The target is a SnoaL-like domain-containing protein from a bacterium, and the binder is a nanobody whose residues are numbered sequentially along the chain shown.

Target sequence: MKTPLEVTQTIYQLFSEGNLAGFIDLCHEDIHWVVNGPADLKKCQSYRGKQGVQQFLDILGETWTFSSFNPKEFIVQGDTVVALGEESGKDISRDQPFYNRWAHIFTIENGRLVQFREFLCCWFGEEKAPDMNWSTMH

Starting nanobody sequence: QVQLVESGGGLVQAGDSLRLSCAASGRISFSWRMGWFRQAPGKERERVASILLLFDRADYADSVKGRFTISRDNAKRTLYLQMNTLKPEDTAVYYCAAIGSDGSLYWGQGTQVTVSS

Predicted structure:
Amino acid sequence: MKTPLEVTQTIYQLFSEGNLAGFIDLCHEDIHWVVNGPADLKKCQSYRGKQGVQQFLDILGETWTFSSFNPKEFIVQGDTVVALGEESGKDISRDQPFYNRWAHIFTIENGRLVQFREFLCCWFGEEKAPDMNWSTMH
Amino acid sequence: QVQLVESGGGLVQAGDSLRLSCAASGRISFSWRMGWFRQAPGKERERVASILLLFDRADYADSVKGRFTISRDNAKRTLYLQMNTLKPEDTAVYYCAAIGSDGSLYWGQGTQVTVSS
């Protein structure tokens, strides 16, 4: 059985490869998926079940493309994995670049993701963050 | 459900260019990977090019690298294949494909490309 960290790393690998079926298969049937961030971002809401995760992925693909997506630091306690990271790309709906920093909180039970919480800090129209050093020093 | 309709095929001379289009309908988010495949008479269907839409990352078969370019226009919900320096060996039915969020593979009807020497 993979550890919570190994499951989390597999999730990121499947996401980066576009293996959506494999990604969703790692989710528990009753998964709770929450994205906290700017209220005007369509993806920032609560989603339930595998169908909810599919809805989140739909919204993401309709609104964004990534030029980078980088989990940087992992903190593990028991069944919980916190990933701190950053991403950049283009907001298709606004036709402008973005740079985001985030925390992803994964709760893993029996090799499956049962809860995902994202806390998102966004800079639209920008390619940089106020303090880029933390992303390379952690 | 995703529906895919190809266009832009035809008869051309070796060295010519063609641009194929694939109009996608339904929710584009059923697929984060789309691509072009081709099937020559008597041969297996083969991958020509694919794009991972979320990361705008393209991948090409060795036989077409440097000659073909995959791209998209999200506003028109259209995938393109720009085919330059066409060779008789490129003669095939070209199919647009998408992979749904459930892992299902969706195909268009195909468009014929014929390259005469």

The site combines a helical stretch around Phe15 to Ala21, a second helix from Gln54 to Glu62, and the strand that carries Thr65 and Phe66. Greasy side chains dominate it (Phe15, Leu20, Leu57, Leu60, Phe66), with the acidic Asp58 and Glu62 among them. In the starting model, the binder's CDR1 places Trp32 on Phe15, Leu20 and Leu57, while Arg33 hydrogen-bonds to the backbone of Glu17. In CDR2, Leu52 rests on Gly18, Leu54 and Phe55 cover Phe15 and Phe66, and Arg57 reaches the backbone of Ser16. Ser101 in CDR3 meets Leu20 and Gln54, and framework Asn74 lies against Ile92. Structures and outcomes alike come from a prediction model; no binding has been measured. Each round is compared with the running best, which at first is the starting design.

The first round makes L52T/L54Y, both in CDR2. Leu52 sits on target Gly18. Leu54 fills a pocket formed by Phe15, Leu60 and Phe66, and its backbone pairs with that of Phe66. The likely effect of L52T/L54Y is that binding gets weaker, so the running best stays in place. The model offers no placement for the variant that can be trusted, so its new contacts cannot be read. One possible reason is that the larger, partly polar tyrosine suits the greasy pocket less well than leucine.

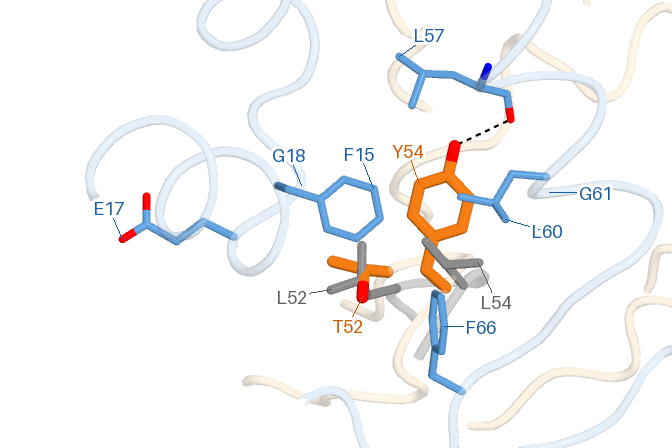
Close-up of L54Y and L52T, with the old side chains in gray, the new ones in orange and the target's Phe15, Gly18, Leu60 and Phe66 among the residues in blue. Throughout, dashed lines are the polar contacts of just the one model drawn; the text counts only contacts that most of the models share.

The next round pairs S29H in CDR1 with F55L in CDR2. Ser29 only grazes target Asp58, whereas Phe55 lies across Phe15, Ser16 and Phe66. Following S29H/F55L, predicted binding to the target is greatly reduced, and the substitutions are dropped. The variant's pose is too uncertain to interpret. Leucine is still hydrophobic but lacks the aromatic ring, which may leave Phe15 and Phe66 less well covered.

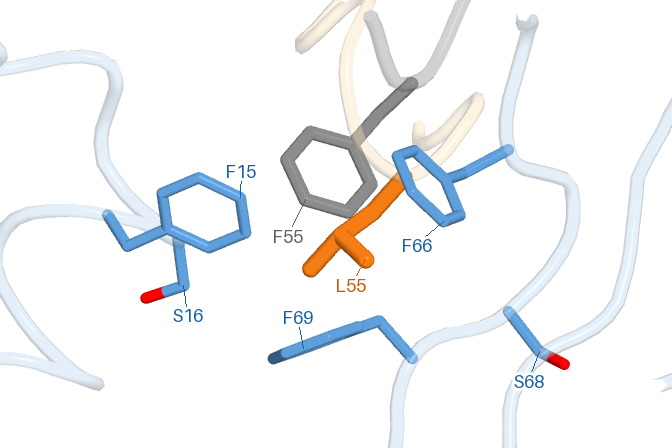
Close-up of F55L beside target residues Phe15, Ser16 and Phe66.

L52Y/F55Y returns to two CDR2 positions, Leu52 over target Gly18 and Phe55 over Phe15, Ser16 and Phe66. Relative to the running best, L52Y/F55Y is predicted to weaken the association with the target severely, and it is not kept. Again no reliable placement emerges. Tyr55 keeps a ring but adds a polar hydroxyl, which may be unwelcome between phenylalanines; the effect of Tyr52 cannot be separated from it.

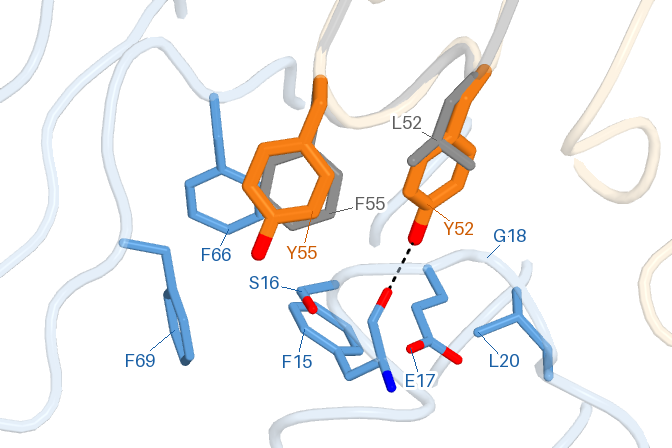
Close-up of F55Y and L52Y, with target residues Phe15, Ser16, Gly18 and Phe66 among those drawn.

Attention moves to CDR3 with S101F/D102L. Ser101 touches target Leu20 and Gln54, and Asp102 makes slight contact with Ala21. With S101F/D102L, the binder is expected to bind far less tightly, and the running best stands. The model does not settle on a dependable pose. A bulky phenylalanine in place of a small serine may simply crowd this spot.

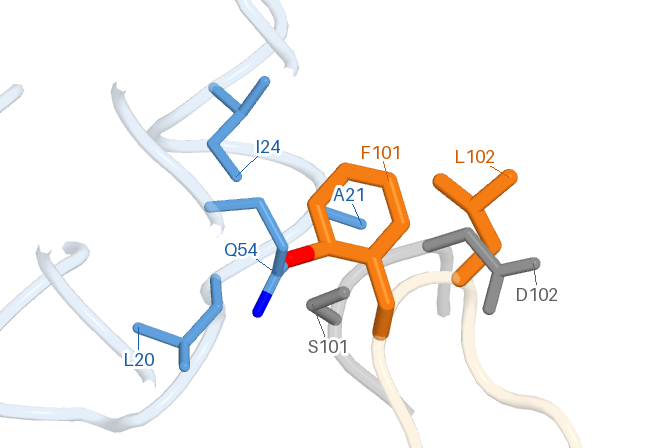
Close-up of S101F and D102L near target residues Leu20, Ala21 and Gln54.

R57I/G103L joins a CDR2 change to one in CDR3. The side chain of Arg57 hydrogen-bonds to the backbone of target Ser16, and Gly103 lightly meets Ala21. In silico, R57I/G103L should lower affinity for the target, and neither substitution is carried forward. The predicted placement is unreliable. Isoleucine cannot make the hydrogen bond of Arg57, a plausible cause, although the pair leaves the part played by Leu103 open.

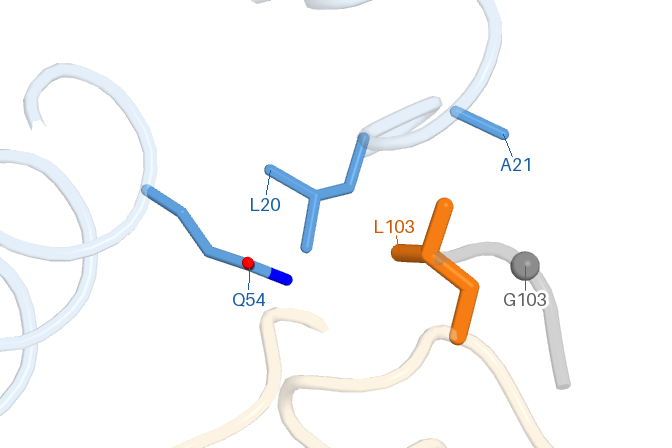
Close-up of G103L beside target residues Leu20, Ala21 and Gln54.

In L54H/S101H, histidine replaces both Leu54, in its pocket of Phe15, Leu60 and Phe66, and Ser101, next to Leu20 and Gln54. Here is the call for L54H/S101H: predicted binding is sharply down, and the running best is retained. No trustworthy pose is available. The likelier problem is a polar ring where the target presents hydrophobic side chains to residue 54.

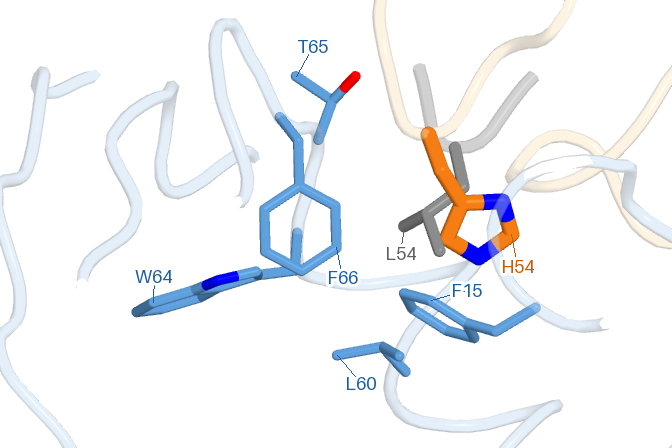
Close-up of L54H with target residues Phe15, Leu60 and Phe66 among those drawn.

I28T/S101T changes Ile28 of CDR1, which has no lasting contact with the target, and Ser101, which rests on Leu20 and Gln54. The likely effect of I28T/S101T is that binding gets stronger, and the pair becomes the running best. Thr101 now packs on Leu20, Leu57 and Asp58 and hydrogen-bonds to Asp58, while Thr28 still touches nothing steadily. Threonine keeps the hydroxyl of serine and adds a methyl group, which may explain the gain, though the two substitutions are not tested apart.

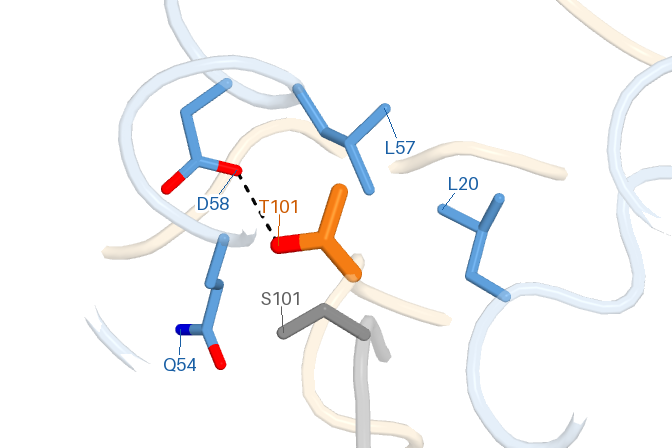
Close-up of S101T beside target residues Leu20, Gln54, Leu57 and Asp58.

L53Y/D56T alters two CDR2 residues that each make only slight contact with target Thr65. Following L53Y/D56T, predicted binding to the target is reduced, and the running best does not change. Tyr53 does gain a hydrogen bond to the backbone of Gly61 and packs against it, and the backbone of Leu54 bonds to Thr65. However, Trp32 loses its packing on Phe15 and Leu57, and Leu52 leaves Glu17. The new polar contact may not repay that lost hydrophobic cover.

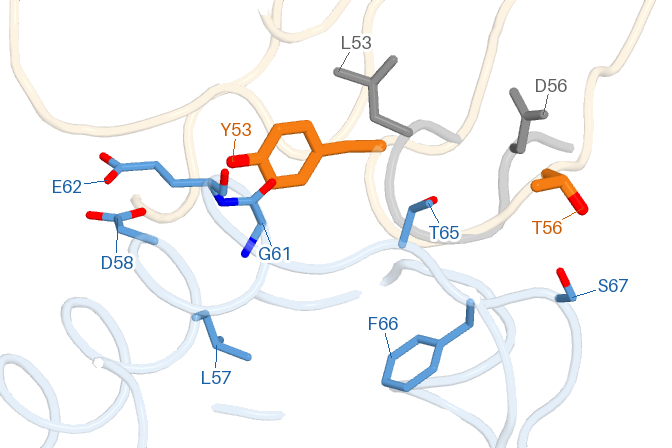
Close-up of L53Y and D56T, with target residues Gly61, Thr65 and Phe66 among those drawn.

F30Y/L53G spans CDR1 and CDR2. Phe30 packs on target Asp58 and Gly61 and bonds to Asp58 through its backbone; Leu53 only brushes Thr65. Relative to the running best, F30Y/L53G is predicted to weaken the association with the target greatly, and it is set aside. Tyr30 keeps no steady contact and Gly53 still just brushes Thr65. Trp32 gains a hydrogen bond to the backbone of Leu57, and Asp56 packs on Thr65. The loss of everything Phe30 contributes is the clearest deficit.

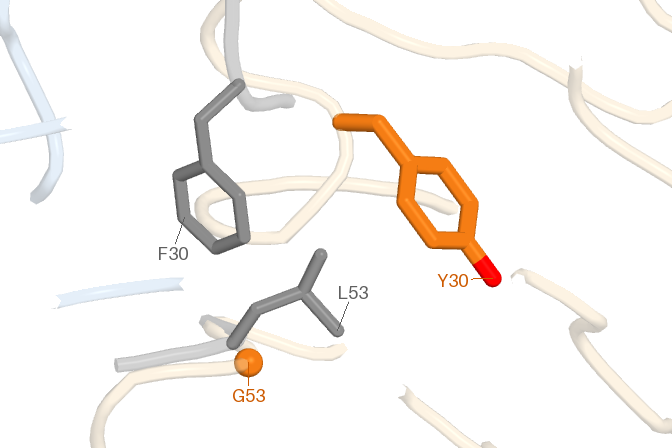
Close-up of F30Y and L53G, with the old binder laid onto the new pose and no target residue near enough to be drawn.

S31P/G103L starts from Ser31 in CDR1 and Gly103 in CDR3, neither of which holds a steady target contact in the running best. With S31P/G103L, the binder is expected to bind more tightly, and it becomes the new running best. Leu103 packs on Leu20 and Ala21, and the backbone of Thr101 bonds to Gln54, while Leu52 loses its packing on Glu17. Pro31 touches nothing steadily. Added hydrophobic surface against Leu20 and Ala21 is a reasonable explanation, but any contribution from proline is untested.

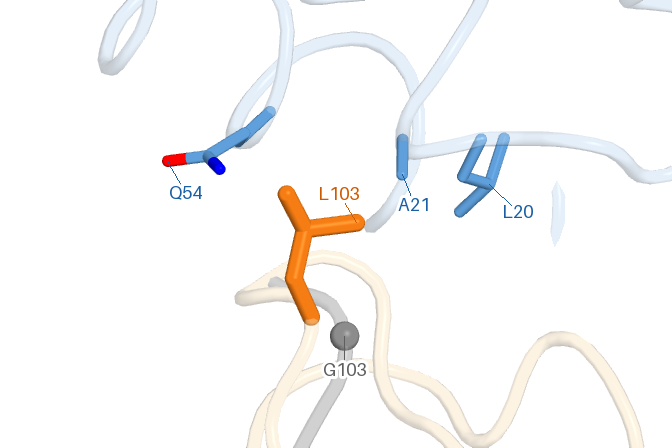
Close-up of G103L, now in the S31P/G103L pair, beside target residues Leu20, Ala21 and Gln54.

S29R/L53V concerns Ser29, which lightly meets target Asp58, and Leu53, which does the same with Thr65. In silico, S29R/L53V should raise affinity for the target, and the pair is carried forward. Arg29 packs on Asp58 and forms a salt bridge with it. Framework Arg77, itself unchanged, gains another with Glu62, while Thr101 gives up its packing on Leu20. Val53 touches Thr65 as lightly as before. Opposite charges at Asp58 fit the improvement, though valine's share is unknown.

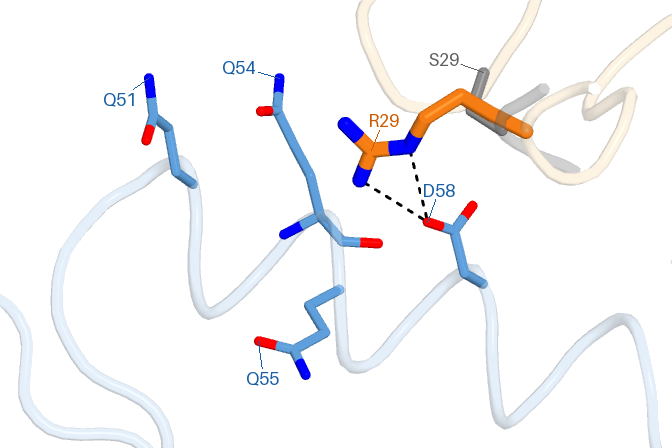
Close-up of S29R with target residues Gln54, Gln55 and Asp58 among those drawn.

F30R/G100S replaces Phe30, which packs on Asp58, Gly61 and Glu62 with a backbone bond to Asp58, and Gly100, which slightly touches Leu20. Here is the call for F30R/G100S: predicted binding is far down, and the running best remains. Arg30 packs on Ile92 instead, Ser100 touches Leu20 no more than glycine did, and Arg77 loses its salt bridge with Glu62. Positive charge near acidic residues does not compensate here, perhaps because Arg30 ends up away from them.

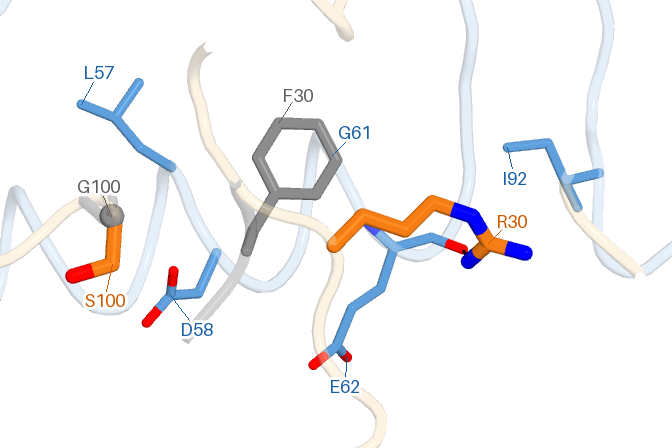
Close-up of F30R and G100S, with target residues Asp58, Gly61, Glu62 and Ile92 among those drawn.

L54E/F55L changes both of the CDR2 residues that cover Phe15 and Phe66; Leu54 also meets Leu60, and Phe55 meets Ser16. The likely effect of L54E/F55L is that binding gets much weaker, and the running best is kept. The variant has no pose worth interpreting. A negative charge is poorly suited to a hydrophobic pocket, which may account for much of the loss.

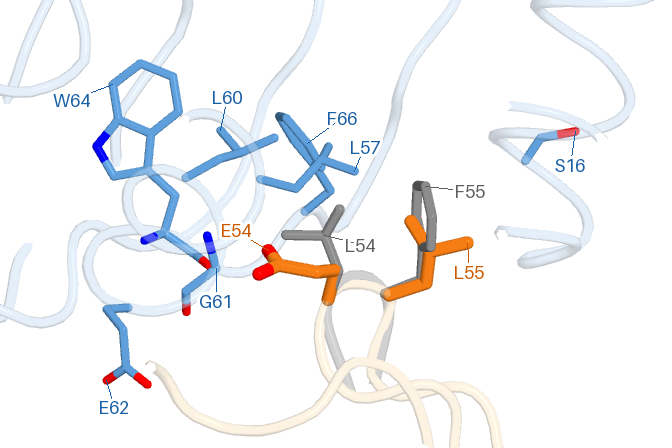
Close-up of L54E and F55L, laid onto the earlier design's pose, with target residues Ser16, Leu60 and Phe66 among those drawn.

In F55R/R57L, the aromatic Phe55 on Phe15, Ser16 and Phe66 gives way to arginine, and Arg57, bonded to the backbone of Ser16, gives way to leucine. Following F55R/R57L, predicted binding to the target is heavily reduced, and the pair is rejected. Arg55 takes over a hydrogen bond to the backbone of Ser16, but Leu57 makes no steady contact. Thr101 packs on Leu20 again, while Trp32 loses its bond to the backbone of Gly18 and Arg77 its salt bridge with Glu62. Recovering one polar contact probably does not replace the packing of Phe55.

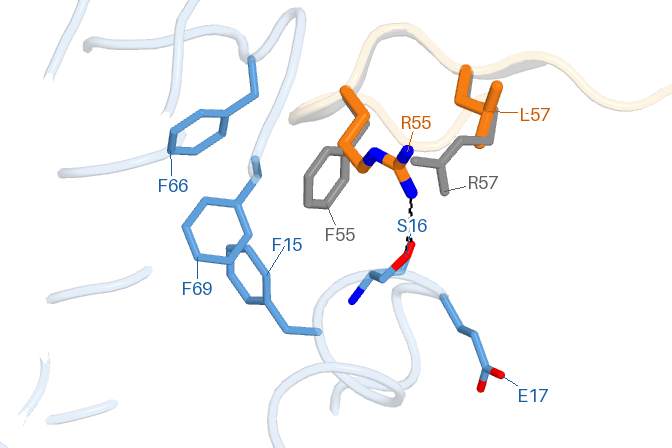
Close-up of F55R and R57L beside target residues Phe15, Ser16 and Phe66.

R29N/L54W removes Arg29, with its salt bridge to Asp58, and enlarges Leu54, seated among Phe15, Leu60 and Phe66. Relative to the running best, R29N/L54W is predicted to weaken the association with the target strongly, so it goes no further. Asn29 only skims Asp58. Trp54 keeps the backbone pairing with Phe66 and packs on Phe15, Leu20 and Leu57, but Trp32 loses Phe15, Leu57 and its bond to Gly18. The larger ring may displace Trp32, and the lost charge pair may add to the cost.

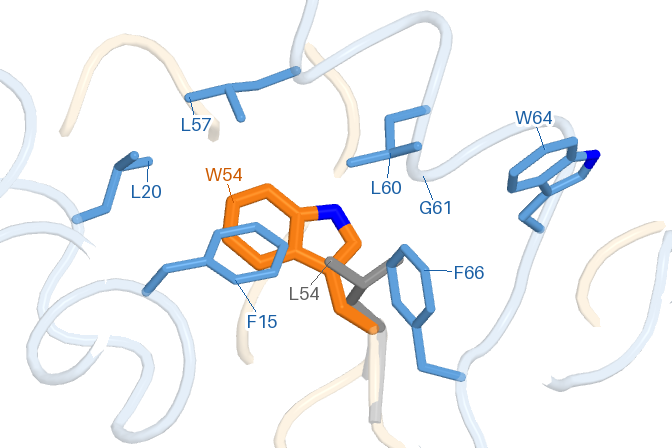
Close-up of L54W with target residues Phe15, Leu20, Leu57 and Phe66 among those drawn.

R33L/D56N tests Arg33, whose side chain hydrogen-bonds to the backbone of target Glu17, and Asp56, which barely reaches Thr65. With R33L/D56N, the binder is expected to bind far less tightly, and the running best holds. Neither Leu33 nor Asn56 has a steady contact. Leucine cannot hydrogen-bond through its side chain, so the missing link to Glu17 is the probable main loss.

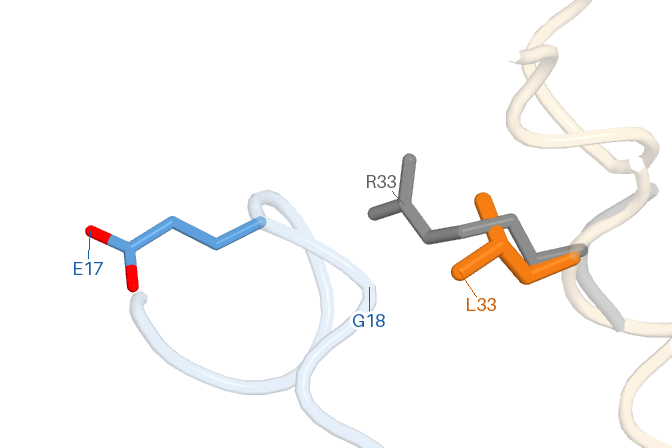
Close-up of R33L beside target residues Glu17 and Gly18.

F55R/L103Y exchanges Phe55, on Phe15, Ser16 and Phe66, and Leu103, on Leu20 and Ala21. In silico, F55R/L103Y should lower affinity for the target substantially, and it is discarded. The binder adopts a different pose. In it Arg55 forms a salt bridge with Glu62, and Tyr103 packs on Phe15, Leu20, Leu60, Gly61 and Phe66, with hydrogen bonds to the backbones of Leu57 and Phe66. These contacts look generous, and they do not by themselves explain the poor prediction.

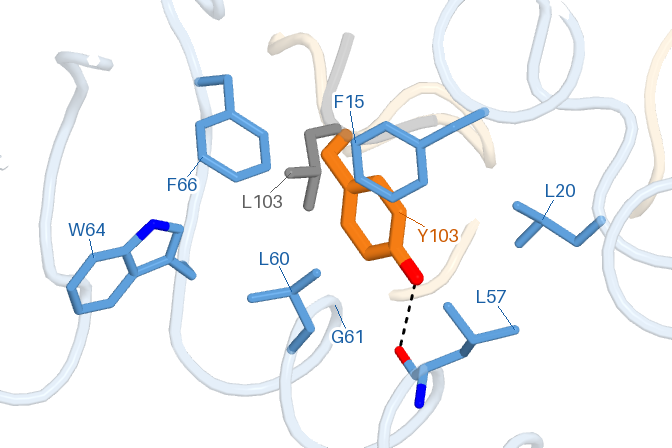
Close-up of L103Y, with the old binder laid onto the new pose and target residues Phe15, Leu20, Leu60 and Phe66 among those drawn.

L52M/L54K again addresses Leu52, over Gly18, and Leu54, among Phe15, Leu60 and Phe66. Here is the call for L52M/L54K: predicted binding is steeply down, and the running best is unchanged. The model gives no firm placement. A charged lysine is ill matched to the pocket around residue 54, whereas methionine remains hydrophobic and its effect is unresolved.

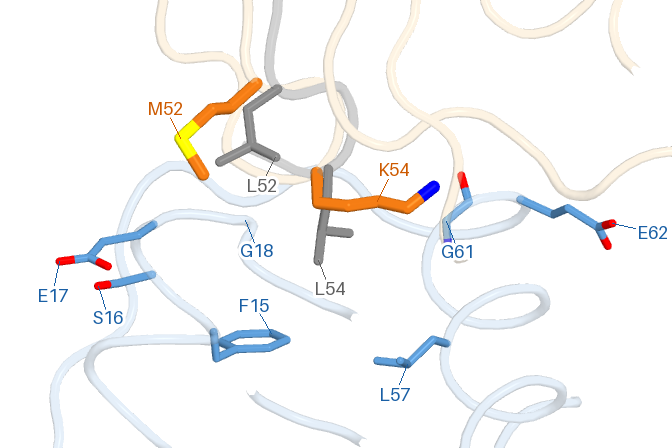
Close-up of L54K and L52M, with target residues Phe15, Gly18 and Glu62 among those drawn.

The overall best is therefore the design completed by S29R/L53V, which also carries I28T/S101T and S31P/G103L. It is predicted to bind far better than the starting nanobody.

Final nanobody sequence: QVQLVESGGGLVQAGDSLRLSCAASGRTRFPWRMGWFRQAPGKERERVASILVLFDRADYADSVKGRFTISRDNAKRTLYLQMNTLKPEDTAVYYCAAIGTDLSLYWGQGTQVTVSS

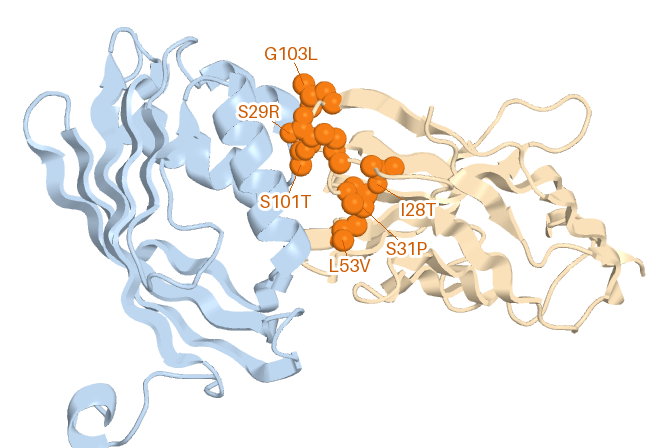
The whole final complex, with the target in pale blue, the binder in pale orange and the side chains that differ from the start as orange spheres.

For this target, the predictions favor a binder with a hydrophobic core and a few well-placed polar contacts. Leucine at 54 is the best choice seen for the pocket of Phe15, Leu60 and Phe66: tyrosine, histidine, glutamate, tryptophan and lysine all do worse, each alongside another change. Phenylalanine is likewise favored at 55 over leucine, tyrosine and arginine, and at 30 over tyrosine and arginine. Trp32, never varied, covers Phe15, Leu20 and Leu57, and rounds that disturb it fare poorly. Leu52 also does best as it is, though its replacements always come with a change at 54 or 55.

Arginines at 33 and 57 appear to be wanted for their hydrogen bonds to the backbones of Glu17 and Ser16; the aliphatic replacements tried lose ground. At 29, arginine suits acidic Asp58, while histidine and asparagine appear only in weaker pairs. At 101, a small side chain with a hydroxyl is favored, threonine above serine, and phenylalanine and histidine are best avoided. Leucine at 103 can add cover over Leu20 and Ala21, but it appears in one weaker pair and one stronger one, so its value depends on its company. Above all, the predictions advise against putting charge into the pocket at 54, or trading the core's packing for new polar contacts elsewhere.